Engineer: The target is a halobacterial output domain-containing protein from Natrialba, possibly just one domain of it: MDSELGQQKNARTASSTTVHREFELSRSASLAAIETVATAADCDPTELVPLYEVIDPDALDALFGSQSDLADPETRISFGYEGFSVIMARHGQKLTVKASQQAE

The starting design is a 90-residue minibinder: SPRRRRKVRELAERLERLLREAGRDRERIKEAAREVLRRYFDAFEGDEEGRREAGRELWNVGVEEYPDDPPALLHLQEAYMEEEERRRRQ

Predicted structure:
Amino acid sequence: MDSELGQQKNARTASSTTVHREFELSRSASLAAIETVATAADCDPTELVPLYEVIDPDALDALFGSQSDLADPETRISFGYEGFSVIMARHGQKLTVKASQQAE
Amino acid sequence: SPRRRRKVRELAERLERLLREAGRDRERIKEAAREVLRRYFDAFEGDEEGRREAGRELWNVGVEEYPDDPPALLHLQEAYMEEEERRRRQ
Repeated sequence: MDSELGQQKNARTASSTTVHREFELSRSASLAAIETVATAADCDPTELVPLYEVIDPDALDALFGSQSDLADPETRISFGYEGFSVIMARHGQKLTVKASQQAE
Repeated sequence: SPRRRRKVRELAERLERLLREAGRDRERIKEAAREVLRRYFDAFEGDEEGRREAGRELWNVGVEEYPDDPPALLHLQEAYMEEEERRRRQ
């Protein structure tokens, strides 16, 4: 029983603030973004506004697809989606997606 | 509840059939999504837990049918938004 009570009193903010996931590069970047934000928002992916309203899904998938295995060690992009700041990055053979609830 | 799980399975199976019949026909995919999402809102009105369970299953069906075509899955999101807006106007 630790002194984590303060964090739990801010649970609505803390429980939805940041989710970080890793995916194989074979996974669609669009799906990874949608599913990560759905997890952070604690909702079903279907409930989110269509991703194409905030970013081109085909462009996003092309950027992180197998043919984008660039000599540059990292590809990085950020965009807003459903009140979250989404940061996607490639490092080696992994796609990482971080969704953080945007502060006002 | 066994009744809720049956409703979830029936919706998921309907979506699976309609998507398999649609293949890559964009308009038929849109129509399938609209039909299923209308039934989804009707079936789980006032049942938030059932709606979450059903929504997860419908998304999984879409991913299984279109694992390499994410734009097709966005029609589910589109149908959800359209049906939600339509019901708000009523």

How does it sit?

Analyst: Every structure and binding verdict here comes from computation, with nothing measured. The binder docks through helices 3 and 4. On helix 3, Trp59 lies against the target's Leu31, Ile34, Pro45 and Thr46 and hydrogen-bonds to Glu35, while Arg52 forms a salt bridge with target Asp42.

On helix 4, Pro70 and Leu73 cover target Leu31, and Leu74 meets target Leu51, Tyr52 and Pro57. Binder Gln77 hydrogen-bonds to the target's Tyr81 and the backbone of Pro45 and Leu51, and binder Glu78 to target Tyr52. The binder's Tyr80 rests on target Thr46 and Glu47, and its Met81 on Pro50 and Glu53.

Engineer: What do R51K, R52I and W59L, all on helix 3, do to affinity?

Analyst: They sharply lower predicted affinity, leaving no reliable pose. Binder Arg51 only grazes target Asp44, but isoleucine cannot keep Arg52's salt bridge, and leucine lacks tryptophan's broad ring and hydrogen-bond donor. The step doesn't separate these losses.

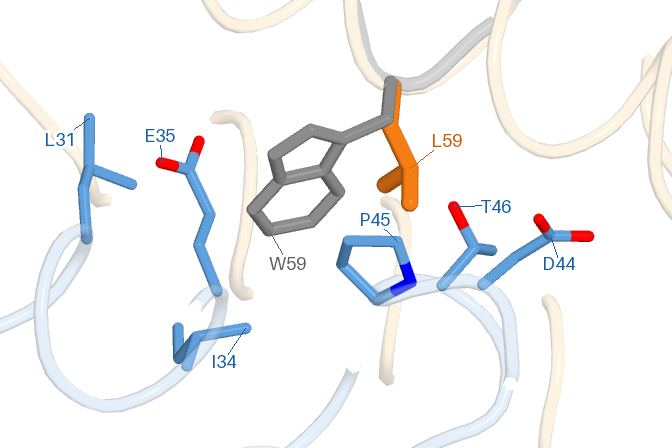
W59L overlaid on the earlier pose near target Leu31, Ile34 and Glu35, with the old side chain gray, the new one orange and target residues blue. Dashes in these pictures mark polar contacts in a single prediction; a bond that most other predictions lack is treated as absent in the text.

Engineer: Is L37N with W59D and L73I an improvement or a regression?

Analyst: A large predicted regression, with no convincing complex. Leu37, on binder helix 2, only brushes target Thr46, and isoleucine keeps position 73 hydrophobic. I suspect the aspartate, which would put negative charge on a hydrophobic patch beside target Glu35, though it isn't isolated.

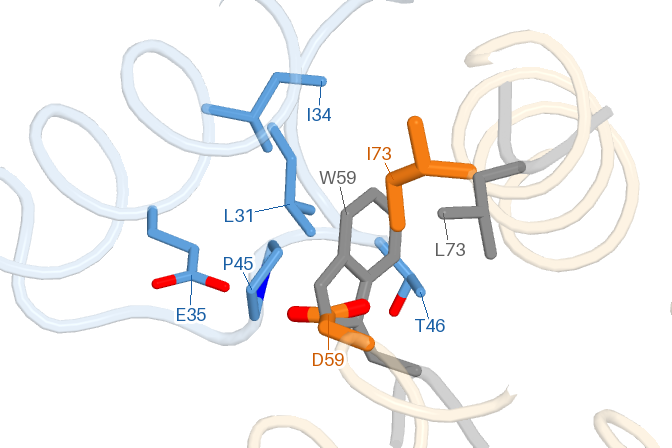
W59D and L73I with target Leu31, Ile34, Glu35, Pro45 and Thr46.

Engineer: Would E78Q alone bind better or worse?

Analyst: Much worse, by prediction, and its placement is uncertain. Binder Glu78 hydrogen-bonds to target Tyr52 in the starting design. Glutamine loses the charge but could still hydrogen-bond, so that contact hardly explains so large a drop.

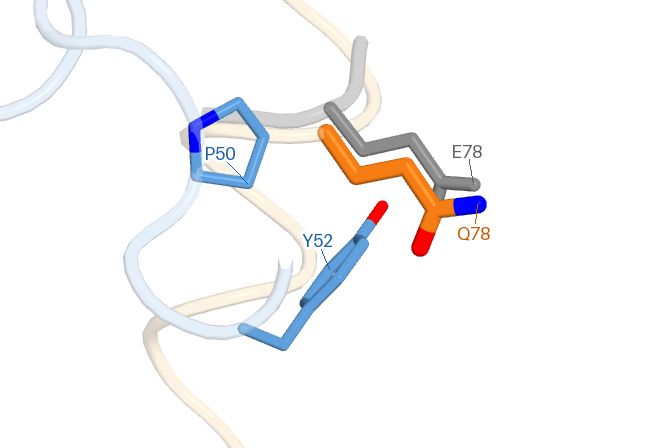
E78Q beside target Pro50 and Tyr52.

Engineer: Where does Q77I land relative to the best design so far?

Analyst: Far below it in predicted binding, without a settled pose. Binder Gln77's amide can both donate and accept hydrogen bonds, which suits the target's backbone and Tyr81. Isoleucine can do neither, and probably leaves those polar groups without a partner.

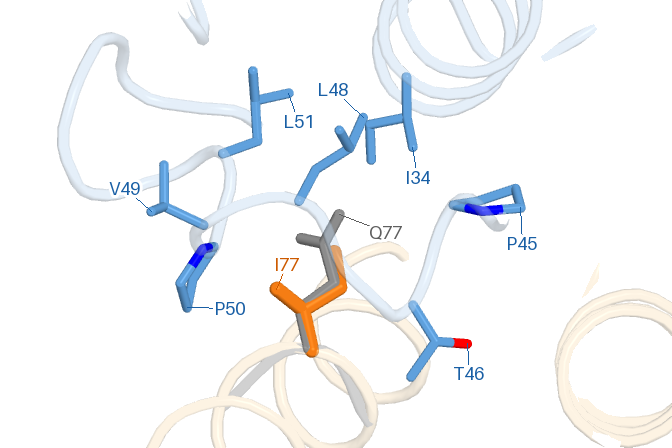
Q77I overlaid on the earlier pose, near target Pro45, Thr46, Pro50 and Leu51.

Engineer: What does L73P do to affinity?

Analyst: It raises predicted affinity and is carried forward. Proline touches target Leu31, as leucine does. Binder Trp59 gains packing against target Glu35, and Gln77 against Ile34, while binder Leu74 loses its contact with target Tyr52 and Glu78 loses its hydrogen bond there. Proline can be tolerated near a helix's start, and its compact ring may let the binder settle differently.

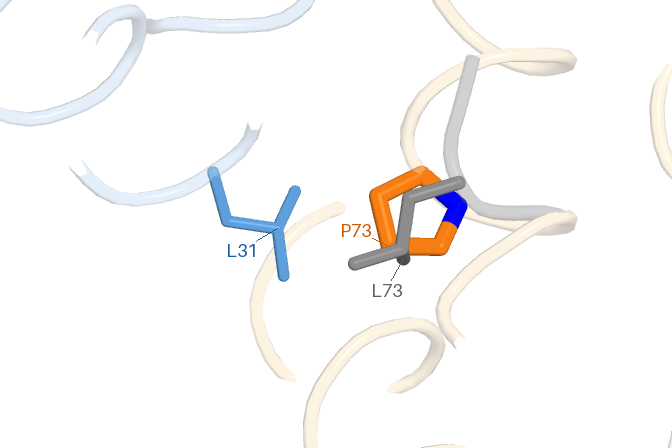
L73P beside target Leu31, with the old binder overlaid on the new pose.

Engineer: Is P71S, also on helix 4, an improvement or a regression?

Analyst: A predicted improvement, so it joins L73P in the best design so far. Neither residue makes lasting contact with the target. Serine might relax the start of the helix, but the contacts offer no explanation.

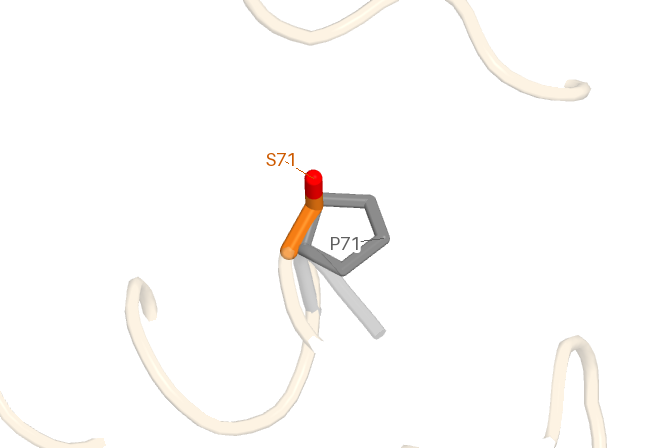
P71S, with no target residue close enough to draw.

Engineer: Would M81H bind better or worse?

Analyst: About the same, as modelled, so it isn't kept. Binder Met81 rests on target Pro50. Histidine keeps that contact, adds Leu48 and Val49, and hydrogen-bonds to the backbone of Glu47 and Leu48. The new bonds may merely repay the cost of displacing water from the target's loop.

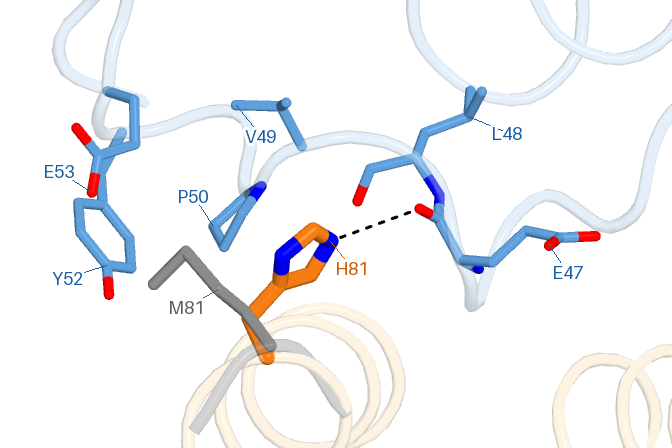
M81H beside target Glu47, Leu48, Val49 and Pro50.

Engineer: Where does the variant with P70R, Q77Y and E78Q land?

Analyst: Far below the best design so far, with no dependable predicted pose. Binder Pro70 sits against target Ser28 and Leu31, where arginine would be long and charged. Tyrosine is unlikely to reproduce Gln77's hydrogen bonds, and glutamine alters the residue lying against target Tyr52. Any of these could contribute.

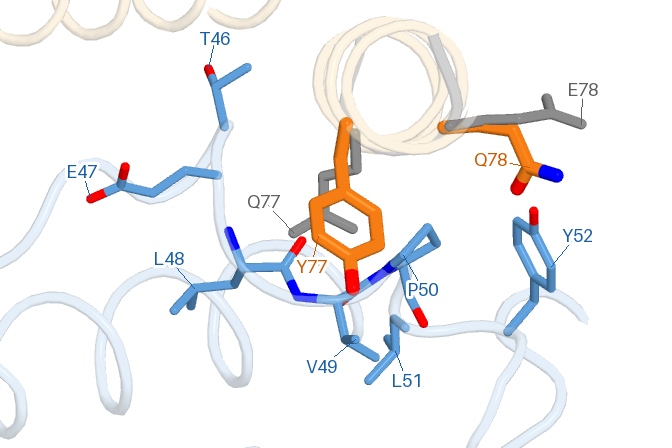
Q77Y and E78Q overlaid on the earlier pose, near target Thr46, Pro50, Leu51 and Tyr52.

Engineer: What does G55A, on helix 3, do to affinity?

Analyst: It lowers predicted affinity greatly. Binder Gly55 hydrogen-bonds through its backbone to target Thr46. Alanine keeps that bond and touches target Asp44, which also gains a salt bridge from binder Arg56, but binder Gln77 loses contact with target Ile34. The helix may approach so closely here that even a methyl group disturbs the fit.

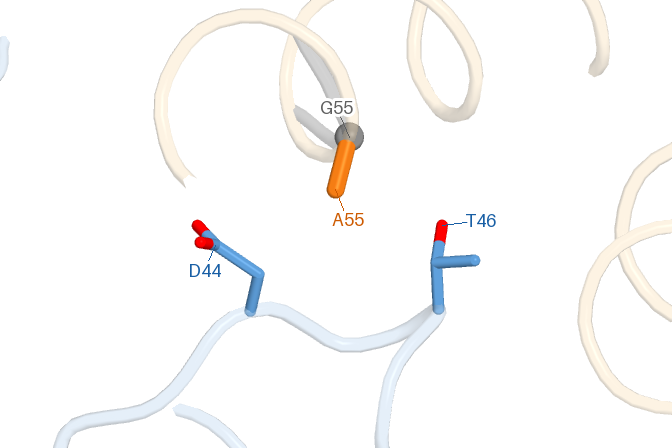
G55A beside target Asp44 and Thr46, with the old binder overlaid on the new pose.

Engineer: Is R26V, on helix 2, an improvement or a regression?

Analyst: Neither; it is predicted to perform on par and isn't adopted. Binder Arg26's salt bridge to target Asp58 disappears, and valine makes no lasting contact. Binder Arg56 gains packing against target Asp44, while Trp59 loses Thr46. The bridge seems dispensable, perhaps because water competes for its charges.

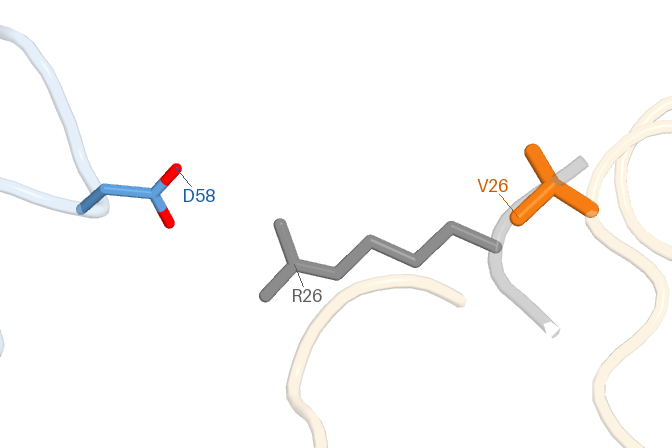
R26V with target Asp58.

Engineer: Would E78A bind better or worse?

Analyst: The prediction is about the same, so glutamate stays. Both residues lie against target Tyr52. With the hydrogen bond already gone since L73P, a small contact appears sufficient. E78Q's drop belongs to the starting design, so the two results aren't directly comparable.

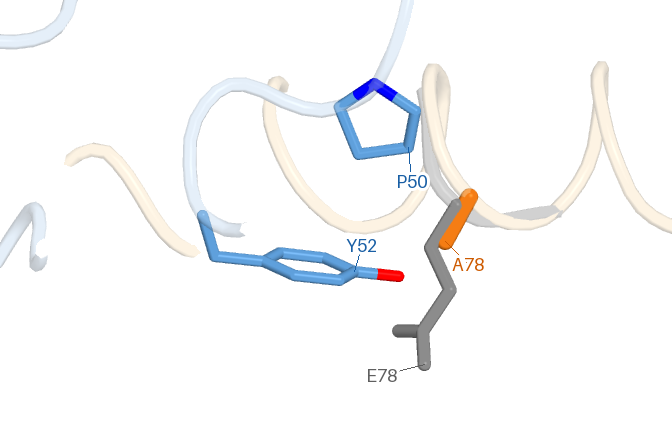
E78A beside target Pro50 and Tyr52.

Engineer: Where does the combination of R52S, L76A and E78F land?

Analyst: Far below in predicted binding, with no clear docking. Binder Arg52 now only skims target Asp42 and Asp44, and Leu76, on helix 4, skims Thr46. Shortening Leu76 could loosen the binder's own core, or phenylalanine could crowd target Tyr52, but neither is isolated.

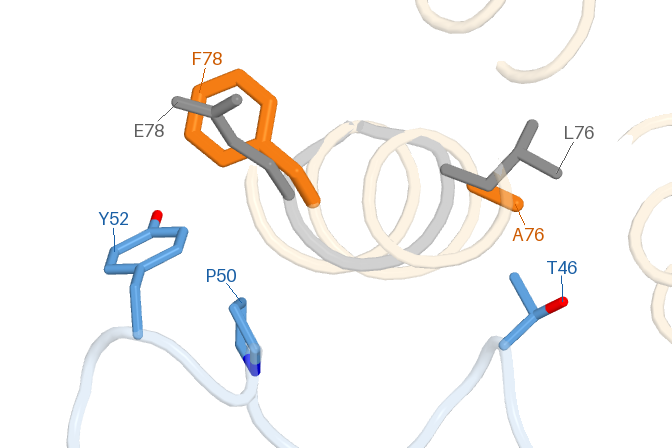
E78F and L76A overlaid on the earlier pose, near target Thr46, Pro50 and Tyr52.

Engineer: What do R56H, L74V and E78V do to affinity?

Analyst: Expected affinity falls steeply, and the pose becomes unreliable. Histidine largely removes binder Arg56's charge near target Asp44. The valines replace residues touching target Pro57 and Tyr52, and their branching close to the backbone could weaken helix 4. The cause remains unresolved.

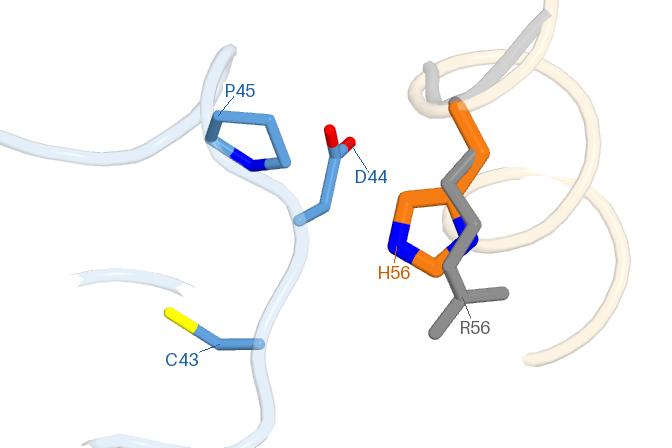
R56H overlaid on the earlier pose, near target Cys43, Asp44 and Pro45.

Engineer: Is G55Y with P70W and E78M an improvement or a regression?

Analyst: A major predicted regression, with no credible pose. Tryptophan adds bulk by target Ser28 and Leu31, and methionine changes the contact with Tyr52. Since even alanine is costly at binder position 55, a tyrosine facing target Thr46 is a plausible cause, though the others may contribute.

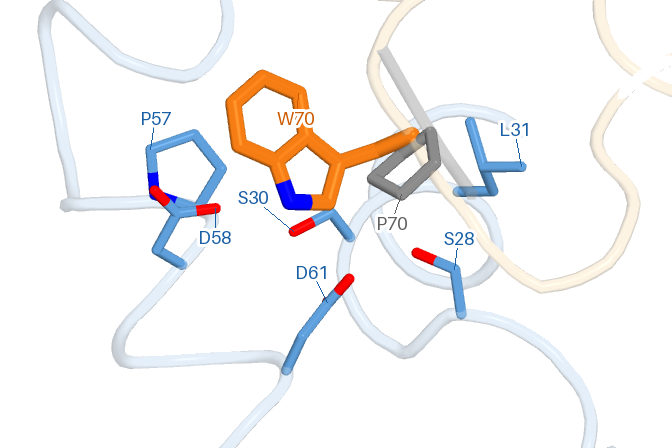
P70W overlaid on the earlier pose, near target Ser28, Leu31 and Pro57.

Engineer: Would P70W with Q77Y and M81K bind better or worse?

Analyst: Far worse, as computed, and no placement is trustworthy. Large rings replace binder Pro70's compact contact and Gln77's hydrogen-bonding amide, while lysine brings charge beside target Pro50. Losing the amide fits the Q77I result, but can't be singled out.

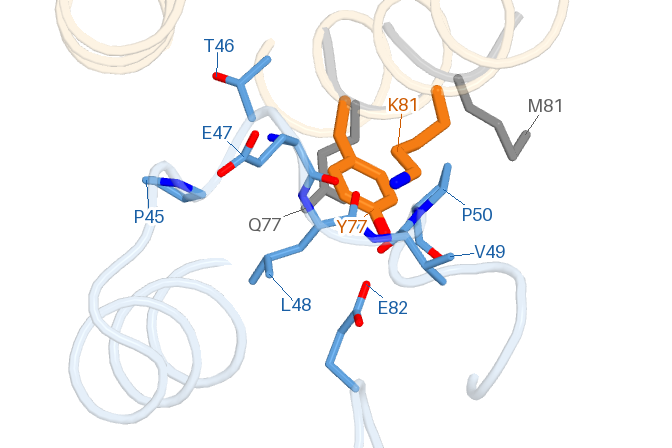
Q77Y and M81K overlaid on the earlier pose, near target Pro45, Thr46, Glu47 and Pro50.

Engineer: Where does W59I alone land?

Analyst: Far below the best design so far in predicted binding, with no well-defined complex. This isolates binder Trp59, whose ring spans target Leu31, Ile34, Pro45 and Thr46 and hydrogen-bonds to Glu35. Hydrophobicity alone seems insufficient; the patch probably needs the ring's breadth, its donor, or both.

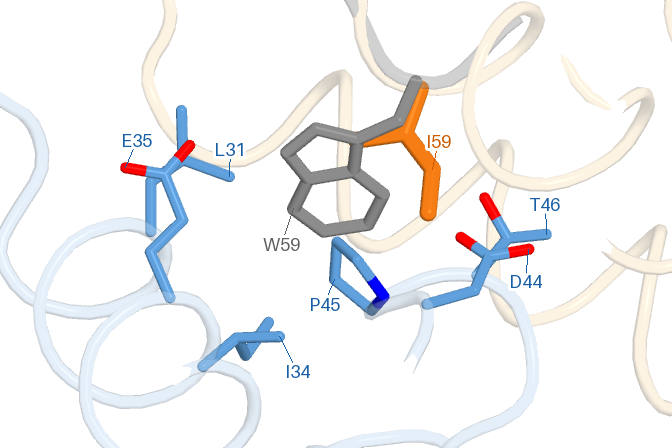
W59I overlaid on the earlier pose, near target Leu31, Ile34, Glu35 and Pro45.

Engineer: What do R26H, Y40L and M81H together do to affinity?

Analyst: They raise predicted affinity, and all are carried forward. On binder helix 2, position 26 gives up its bridge to target Asp58, and position 40 its faint touch on Asp44. Binder His81 rests on target Pro50, as methionine does. Binder Arg52 gains a salt bridge with target Glu47 and Arg56 packs against Asp44, while Trp59 loses Thr46. M81H alone is neutral, so the gain may come from helix 2 or from the combination.

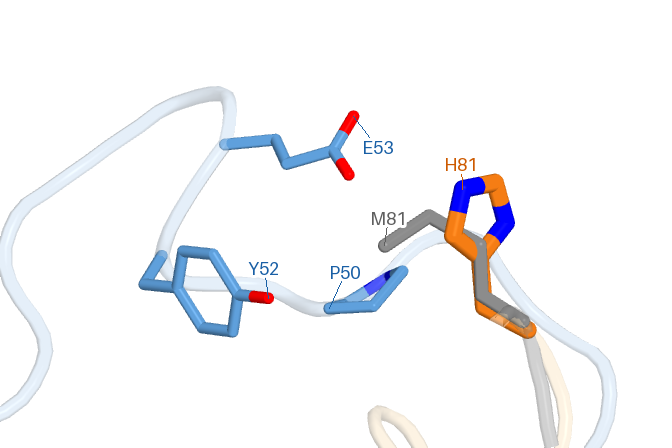
M81H beside target Pro50, Tyr52 and Glu53.

Engineer: Is R52E an improvement or a regression?

Analyst: Neither; predicted binding holds steady, and arginine stays. Binder Arg52 touches target Asp44 and pairs with Glu47, whereas glutamate puts a like charge near Glu47. Tolerating that reversal suggests the bridge contributes little, and probably doesn't explain the previous gain.

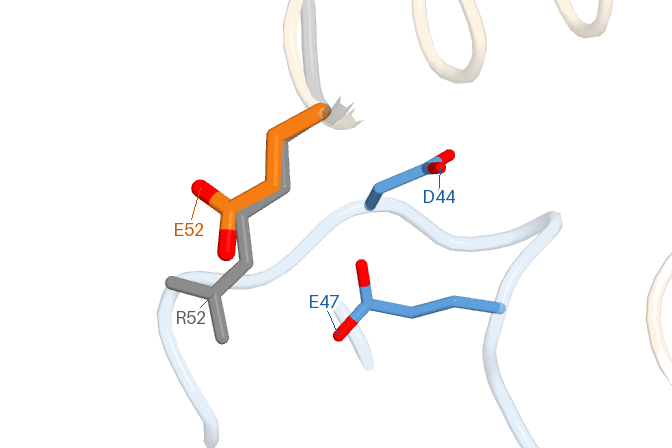
R52E beside target Asp44 and Glu47.

Engineer: Would R56F with L76M and H81L bind better or worse?

Analyst: Much worse, by prediction, with the docking unresolved. Binder Arg56 now forms a salt bridge with target Asp42 and contacts Asp44, an acidic loop poorly suited to phenylalanine. The other edits alter light contact with target Thr46 and packing against Pro50, so the arginine's share is uncertain.

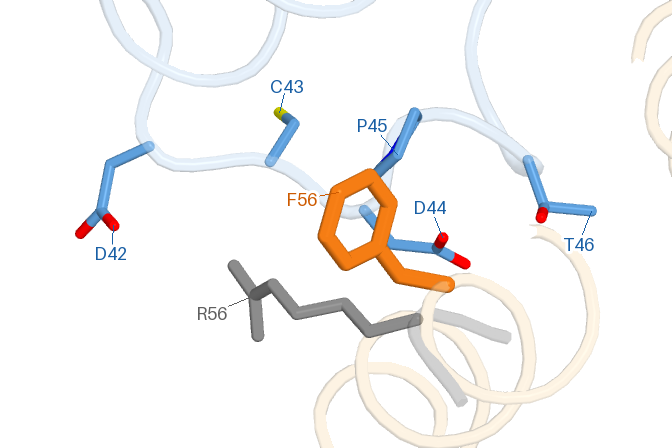
R56F overlaid on the earlier pose, near target Asp42, Asp44 and Pro45.

Engineer: Which design is best overall?

Analyst: The one carrying R26H, Y40L, P71S, L73P and M81H. It is predicted to bind far better than the start, with a confidently modelled interface. Its sequence is: SPRRRRKVRELAERLERLLREAGRDHERIKEAAREVLRRLFDAFEGDEEGRREAGRELWNVGVEEYPDDPSAPLHLQEAYHEEEERRRRQ

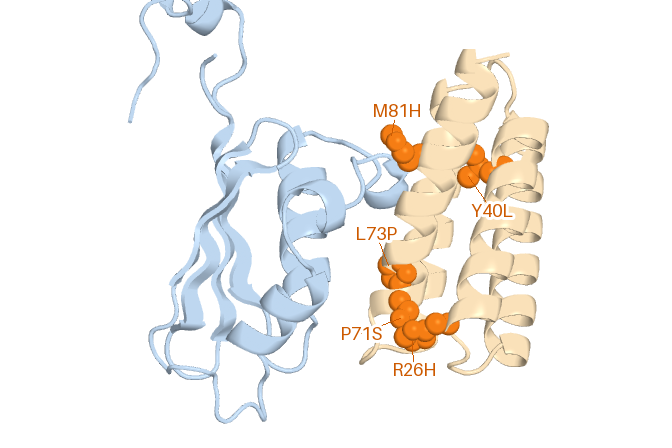
The final complex, with the target pale blue, the binder pale orange and side chains that differ from the start as orange spheres.

Engineer: What does this target want from a binder?

Analyst: The predictions favor tryptophan at binder position 59, covering target Leu31, Ile34 and Pro45 and donating to Glu35. They favor glutamine at 77, bonding to the target's backbone and Tyr81, and glycine at 55, close against target Thr46. Single substitutions at each cause large predicted losses.

They also prefer proline over leucine at 73, against target Leu31, and serine over proline at 71, away from direct contact. Binder Pro70, Leu74 and Tyr80 supply further packing, and Arg56 complements the acidic loop, though none is tested alone.

The salt bridges from binder positions 26 and 52 look optional, and 81 accepts methionine or histidine. Position 78 accepts alanine once its hydrogen bond is gone, but every other replacement tried appears in a much weaker predicted binder. Above all, the predictions argue against shrinking Trp59, removing Gln77's amide or adding bulk at Gly55.